Side-chain replacements in a minibinder against free methionine-R-sulfoxide reductase

The target is free methionine-R-sulfoxide reductase.

Target sequence: MHEPERQAVLEQARLQLSERLARSDGGPELLEDICRILERTVPWYDWVGIYLVEGDELVLAAWQGPAATEHVRIPIGQGICGAAAREGQTIIVPDVREDPRYLQCFLSTRSEIVVPIIRDGRVLGEIDIDSDRLAAFGEDDREFLEWVAEALATRLHQLGAGAP

Starting binder sequence: GLDPDAVRLVVVDIDDLVRAARAMRGSEEGRRLRREAEERIEALLRVVDAVDGPDQAADYGRRKAERMLRELAR

Folding the sequences together gives this model.
Amino acid sequence: MHEPERQAVLEQARLQLSERLARSDGGPELLEDICRILERTVPWYDWVGIYLVEGDELVLAAWQGPAATEHVRIPIGQGICGAAAREGQTIIVPDVREDPRYLQCFLSTRSEIVVPIIRDGRVLGEIDIDSDRLAAFGEDDREFLEWVAEALATRLHQLGAGAP
Amino acid sequence: GLDPDAVRLVVVDIDDLVRAARAMRGSEEGRRLRREAEERIEALLRVVDAVDGPDQAADYGRRKAERMLRELAR
């Protein structure tokens, strides 16, 4: 897909997400709607999940895609998701078959991006996206998804008031 | 229900055809690839539409098929 088409796709996704975020105070429906909008609006986002930190684990809170993952709970530090949470940094994996950290969920997955949701230096969760396209994620995806993560971080501190 | 791995692989194959057809728009080969892509999208829709009740893989396949038809129309 050409760069102008990619930017138009991500701009459309941003507009739909902005509208949804303006109407919500948080909760499980927000996370499910974010996953749905991302998967439906961005053609190379084939499976989208949001994990939340509970103790020393990442626990799947919402997802959209063709099937559920078996990785509902991931120890921090394990897999690409666990590494992103431990490091507090976005990880882009151009080819999951060449990354030893990758925990296989689906046979067709070729690339992955994991974006931590951070507030006040603390990882609250992360956005995890798989693509069936090799090297699907670039700087435009990173910037866009980090914007999504920042918006979620603001709302998740309200939800985090009930977390241990 | 449908095998989600099988659906994803079919979608990948068709998506490759769609991208190739669009890259070759205006040529004889581009028109052939477009027609092949449309036929395979329609076949996928028939399979997903035949599924009884809710099915995550079928819903995914339908969303992708409908999007690919729109991409071909542009």

All structures and effects on binding are computed and have not been tested experimentally.

In the models, the first variant, R to I at position 8 with D to E at position 15, appears to compromise binding. Binder I8 still touches target P66 and F106 but loses a hydrogen bond to S108 and a salt bridge to D132. Binder E15 gives up a salt bridge to target R133 and sits near D46 and D132, where repulsion is plausible. The starting design remains the incumbent, the best design so far.

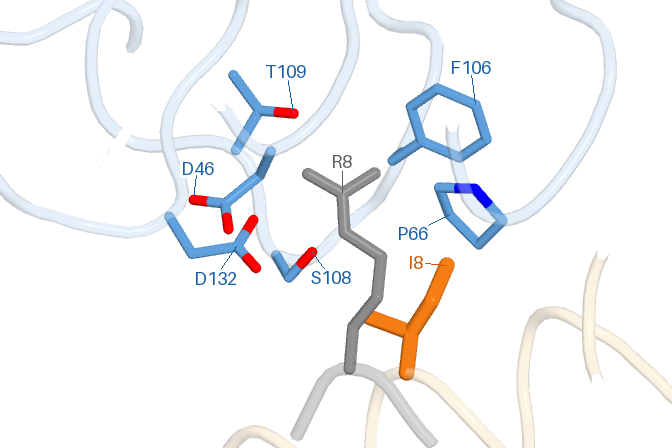
R to I at position 8 near target P66, F106 and D132, with the old side chain gray, the new one orange and target residues blue. Here and below, any dashes link polar atoms that lie close in one sampled model; the text goes by what most predictions agree on, which may be fewer bonds.

Taken on its own, K to R at position 64 is predicted to be binding-neutral. This helix 3 residue keeps its links to target P43 and D46 and adds others to E39 and the Y45 backbone. The extra contacts bring no evident benefit, and the lysine stays.

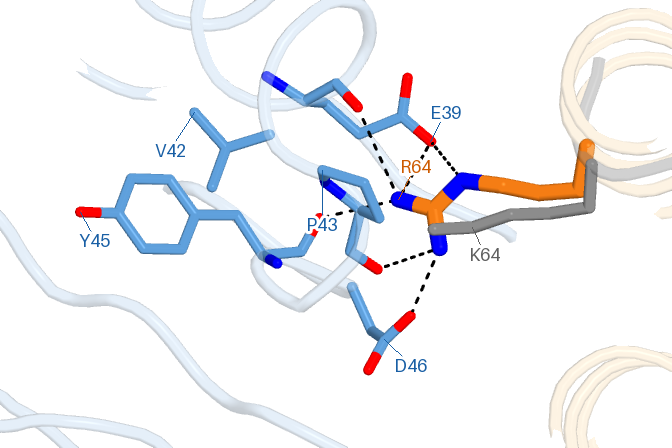
K to R at position 64, with target E39, P43, Y45 and D46.

The predicted change in binding for A to Q at position 57 is a large decrease. In the incumbent, this helix 3 alanine forms a backbone hydrogen bond with target P66, whereas the variant cannot be placed reliably. A longer side chain may not fit where the backbones come so close.

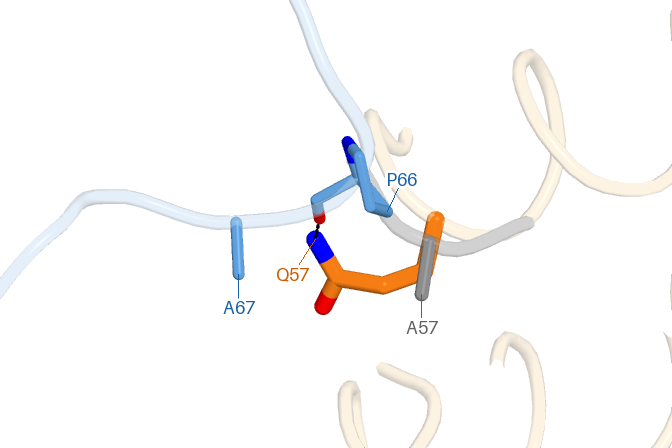
A to Q at position 57, beside target P66 and A67.

In essence, R to D at position 19 with E to I at position 71 leaves predicted binding where it is. The first replacement removes a positive charge near target R133, and the second ends a marginal contact with target P43. Both sites seem peripheral, and neither replacement is kept.

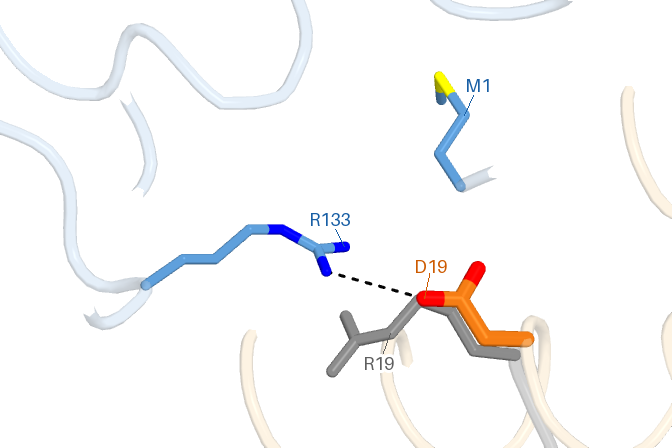
R to D at position 19, with target M1 and R133.

As modeled, Y to N at position 60 with K to F at position 64 appears to compromise binding severely. In the incumbent, Y60 hydrogen-bonds to target D46 and rests against P66, while binder K64 forms a salt bridge with the same aspartate. No dependable complex emerges, perhaps because both partners of D46 change at once.

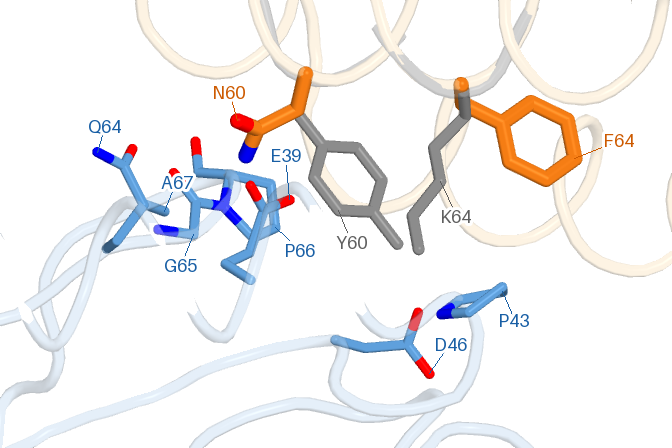
Y to N at position 60 and K to F at position 64, overlaid on the incumbent's pose near target P43, D46 and P66.

Taken together, P to M at position 4 and A to Y at position 57 are predicted to disfavor binding strongly. Both original residues contact target P66, and the variant has no well-defined placement. Crowding at position 57 would fit the glutamine result, although the methionine may also contribute.

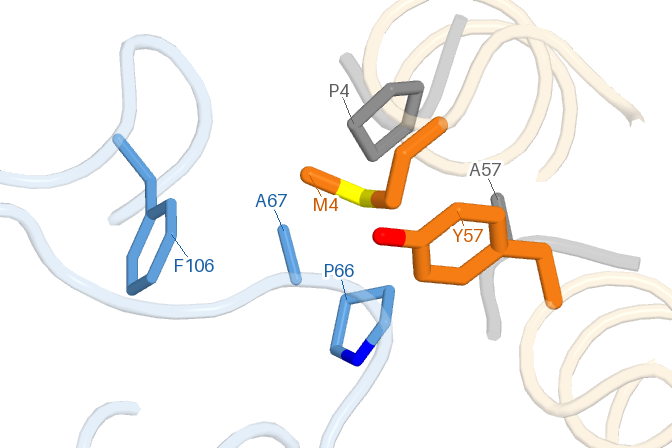
P to M at position 4 and A to Y at position 57, with target P66, A67 and F106.

The computed change in binding for R to I at position 8 alone is negligible, and the incumbent stands. Isoleucine retains only the contact with target P66, and binder A57 loses its backbone hydrogen bond, so the contacts do not explain this tolerance. The first variant's decline therefore probably involves binder E15, alone or in combination.

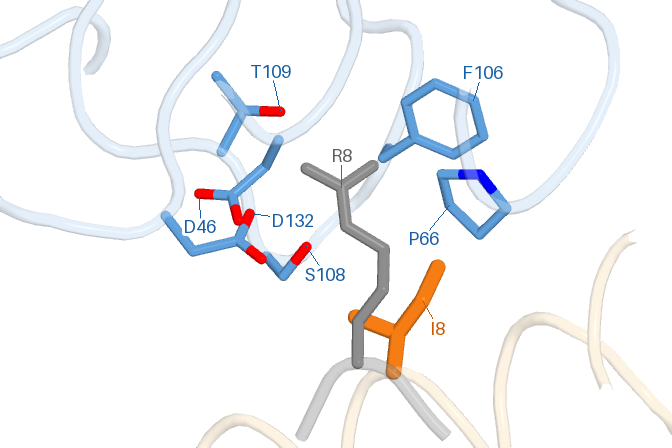
R to I at position 8, with target P66, F106, S108 and D132.

In short, R to E at position 8 with A to D at position 57 pushes predicted binding sharply downward. The variant's position on the target is uncertain. In the incumbent's arrangement, binder E8 would face the like charge of target D132 and binder D57 could crowd target P66, and either might be responsible.

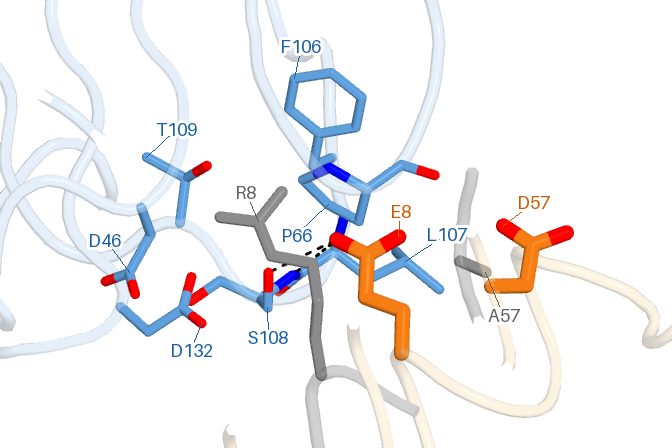
R to E at position 8 and A to D at position 57, near target P66, F106 and D132.

By the calculations, R to N at both positions 8 and 22 appears to weaken binding greatly. These helix 1 arginines form salt bridges with target D132 and E5, respectively, and no reliable complex is found without them. Since position 8 tolerates isoleucine, the cause may be asparagine there, the loss of binder R22, or both.

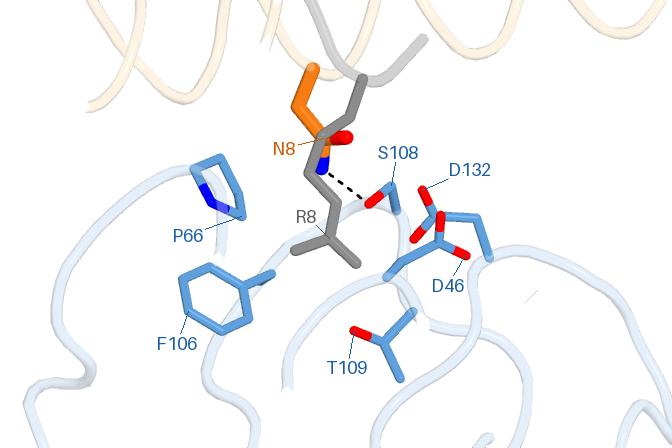
R to N at position 8, with target F106, S108 and D132.

On its own, D to Y at position 15 appears binding-neutral in the models and is not retained. Tyrosine lies against target R133 and hydrogen-bonds to it, which may compensate for the lost salt bridge.

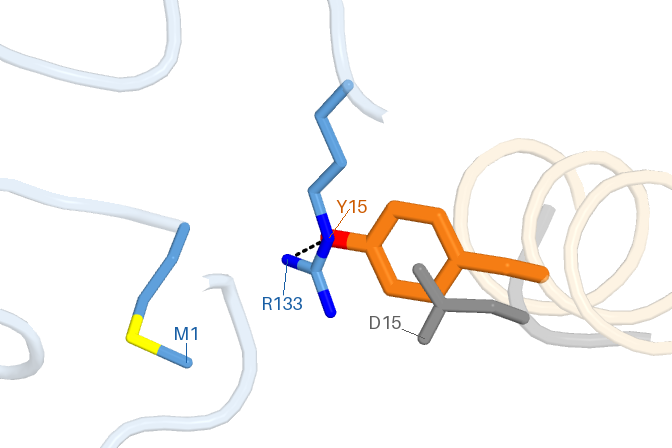
D to Y at position 15, with target M1 and R133.

The expected effect of R to E at position 63 is a large decrease in binding. The helix 3 arginine pairs with target E39 and lies against R40 despite their shared charge. The variant yields no trustworthy placement, suggesting that complementing target E39 matters more than complementing R40.

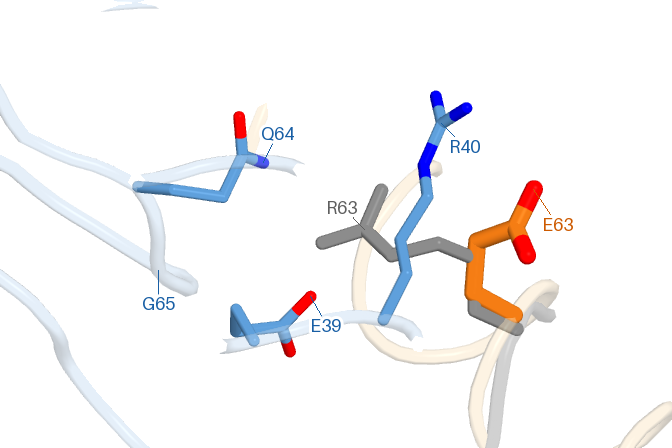
R to E at position 63, near target E39 and R40.

Put simply, D to L at position 15 pushes predicted binding downward. Leucine touches target R133 but offers neither aspartate's salt bridge nor tyrosine's hydrogen bond, so a polar link to that arginine seems useful. The starting design is still the incumbent.

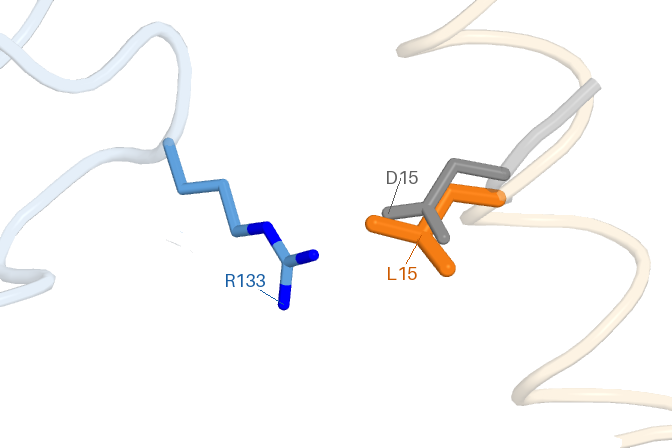
D to L at position 15, beside target R133.

In the models, D to E at position 5 with R to M at position 67 appears to boost binding. Binder E5, in helix 1, keeps the contact with target L107 and adds hydrogen bonds to the S108 side chain and backbone. Binder M67, in helix 3, touches target V42 as well as P43. Longer reach at one site and nonpolar packing at the other could each help, but their contributions are not separated. This variant becomes the incumbent.

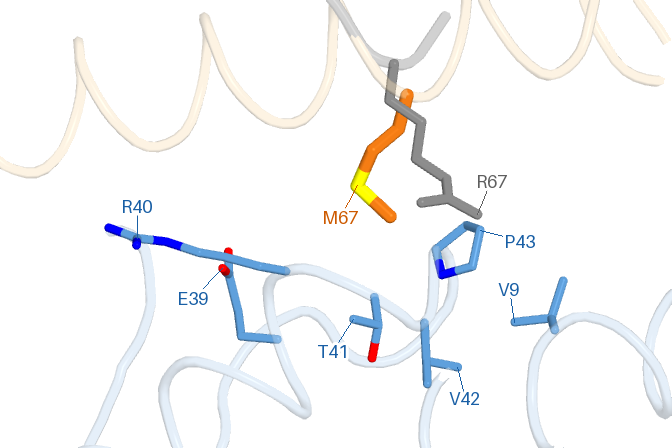
R to M at position 67, with target R40, V42 and P43.

Taken alone, V to A at position 12 is predicted to be binding-neutral. Either side chain touches target D132 from helix 1, suggesting that valine's extra bulk adds little. The incumbent is unchanged.

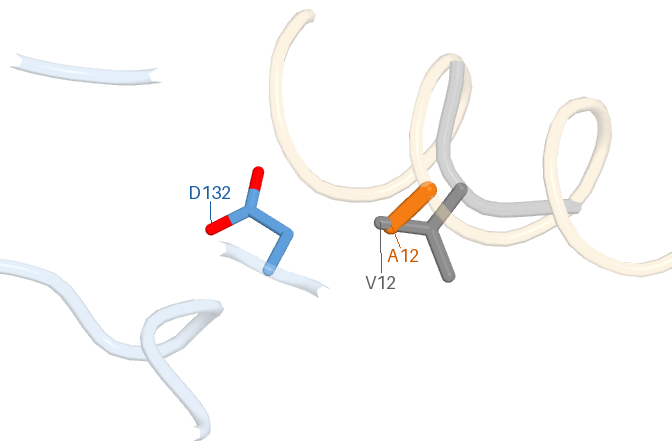
V to A at position 12, beside target D132.

The computed change in binding for P to I at position 4 with Y to H at position 60 is a large decrease. Both new residues still touch target P66, but isoleucine loses target A67, and histidine neither hydrogen-bonds to target D46 nor lies against it. Losing D46 is a plausible cause, though neither replacement is isolated.

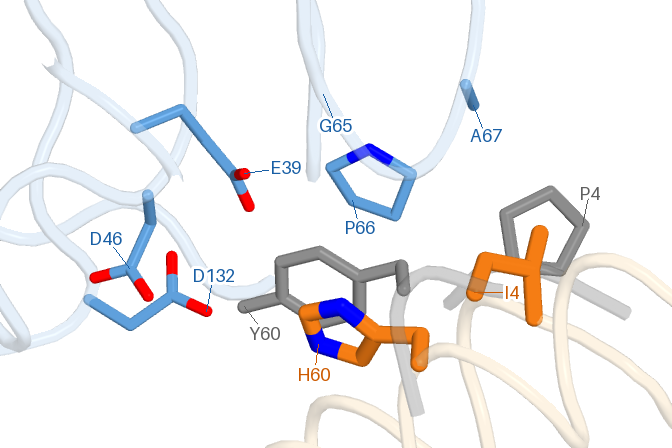
P to I at position 4 and Y to H at position 60, with target D46, P66 and A67.

In essence, R to K at position 63 moves predicted binding downward. Lysine preserves the salt bridge to target E39 but no longer rests against R40, and binder M67 loses contact with target V42. Positive charge alone thus seems insufficient, and arginine, with its broad, flat end, is retained.

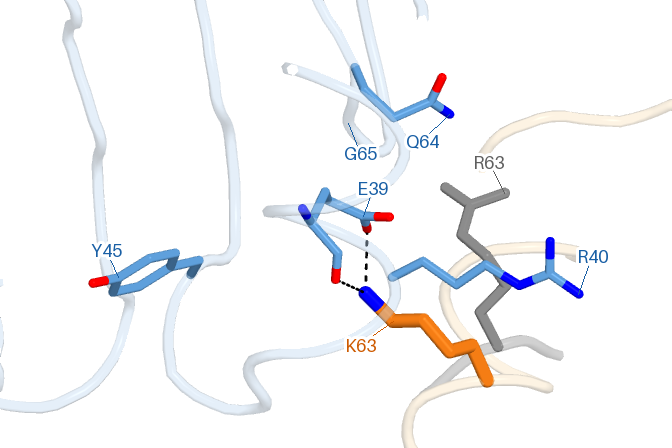
R to K at position 63, near target E39 and R40.

As modeled, Y to W at position 60 appears to strengthen binding. Like tyrosine, tryptophan covers target D46, G65 and P66, but its hydrogen bonds go to E39 and the D46 backbone instead of the D46 side chain. The larger ring may fill this surface better while still offering a polar group. The replacement joins the incumbent.

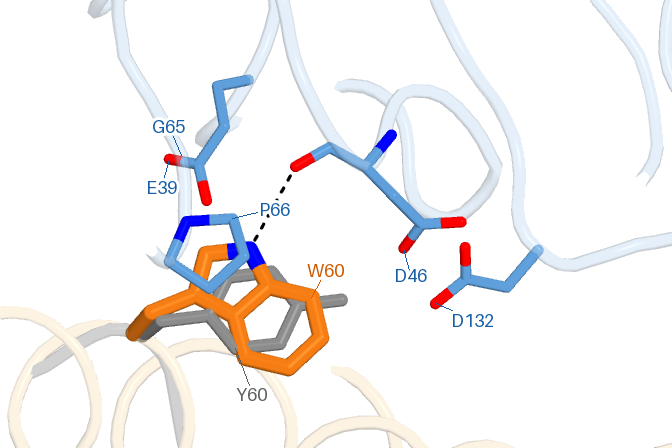
Y to W at position 60, with target E39, D46, G65 and P66.

Taken together, Q to P at position 56 and W to Y at position 60 are predicted to disfavor binding strongly. Binder Q56 lies against target W63 and P66 and hydrogen-bonds to the G65 backbone, whereas proline only grazes G65 and P66. Restoring tyrosine undoes the preceding gain, and proline probably adds to the loss by shedding contacts or disturbing helix 3.

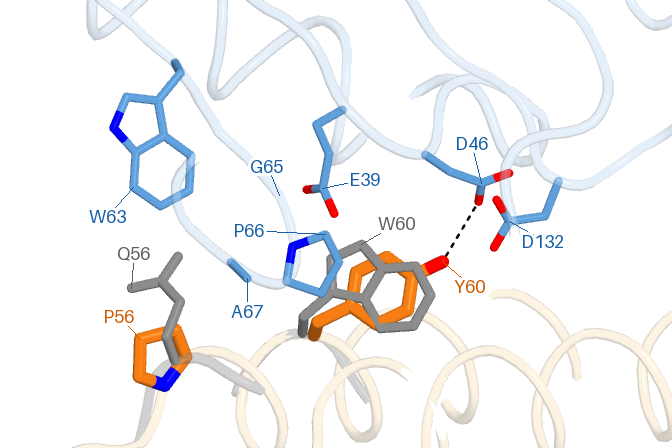
Q to P at position 56 and W to Y at position 60, near target D46, W63, G65 and P66.

The expected change in binding for R to Q at position 74 is negligible, and the incumbent stands. The binder's terminal arginine only brushes target V9 and glutamine makes no lasting contact, so little seems to depend on this site.

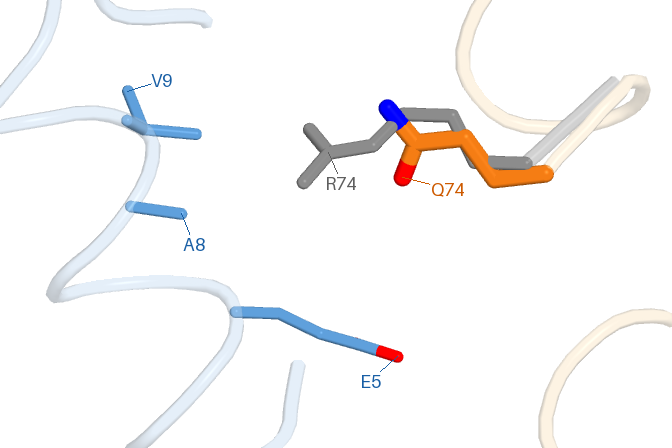
R to Q at position 74, with target E5, A8 and V9.

The best design overall carries D to E at position 5, Y to W at position 60 and R to M at position 67. It is predicted to bind far better than the starting design, and its interface is modeled with confidence.

Final binder sequence: GLDPEAVRLVVVDIDDLVRAARAMRGSEEGRRLRREAEERIEALLRVVDAVDGPDQAADWGRRKAEMMLRELAR

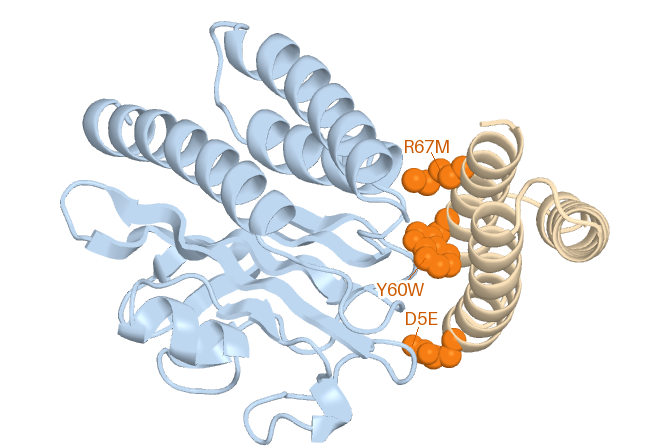
The final complex, with the target pale blue, the binder pale orange and side chains that differ from the start as orange spheres.

The predictions favor a binder anchored through helix 3, with a large aromatic residue able to hydrogen-bond, best met by W60, over target D46, G65 and P66. Around it, they favor arginine at position 63 against target E39 and R40, lysine or arginine at 64 for target D46, glutamine at 56 beside target W63, and a small residue at 57. On helix 1, they favor a side chain at position 15 that makes a polar link to target R133. Glutamate at 5 near target S108 and methionine at 67 on target V42 and P43 are supported as a pair, while the case for keeping binder P4, R22 and Q56 rests only on combined replacements.

Binder positions 12, 19, 71 and 74 tolerate the replacements tried, and position 8 tolerates isoleucine despite arginine's many contacts. The predictions argue against enlarging position 57, reversing the charge at 63 or shortening it to lysine, and placing leucine at 15. On the evidence of paired replacements, they also disfavor smaller polar residues at 60, proline at 56 and glutamate at 15.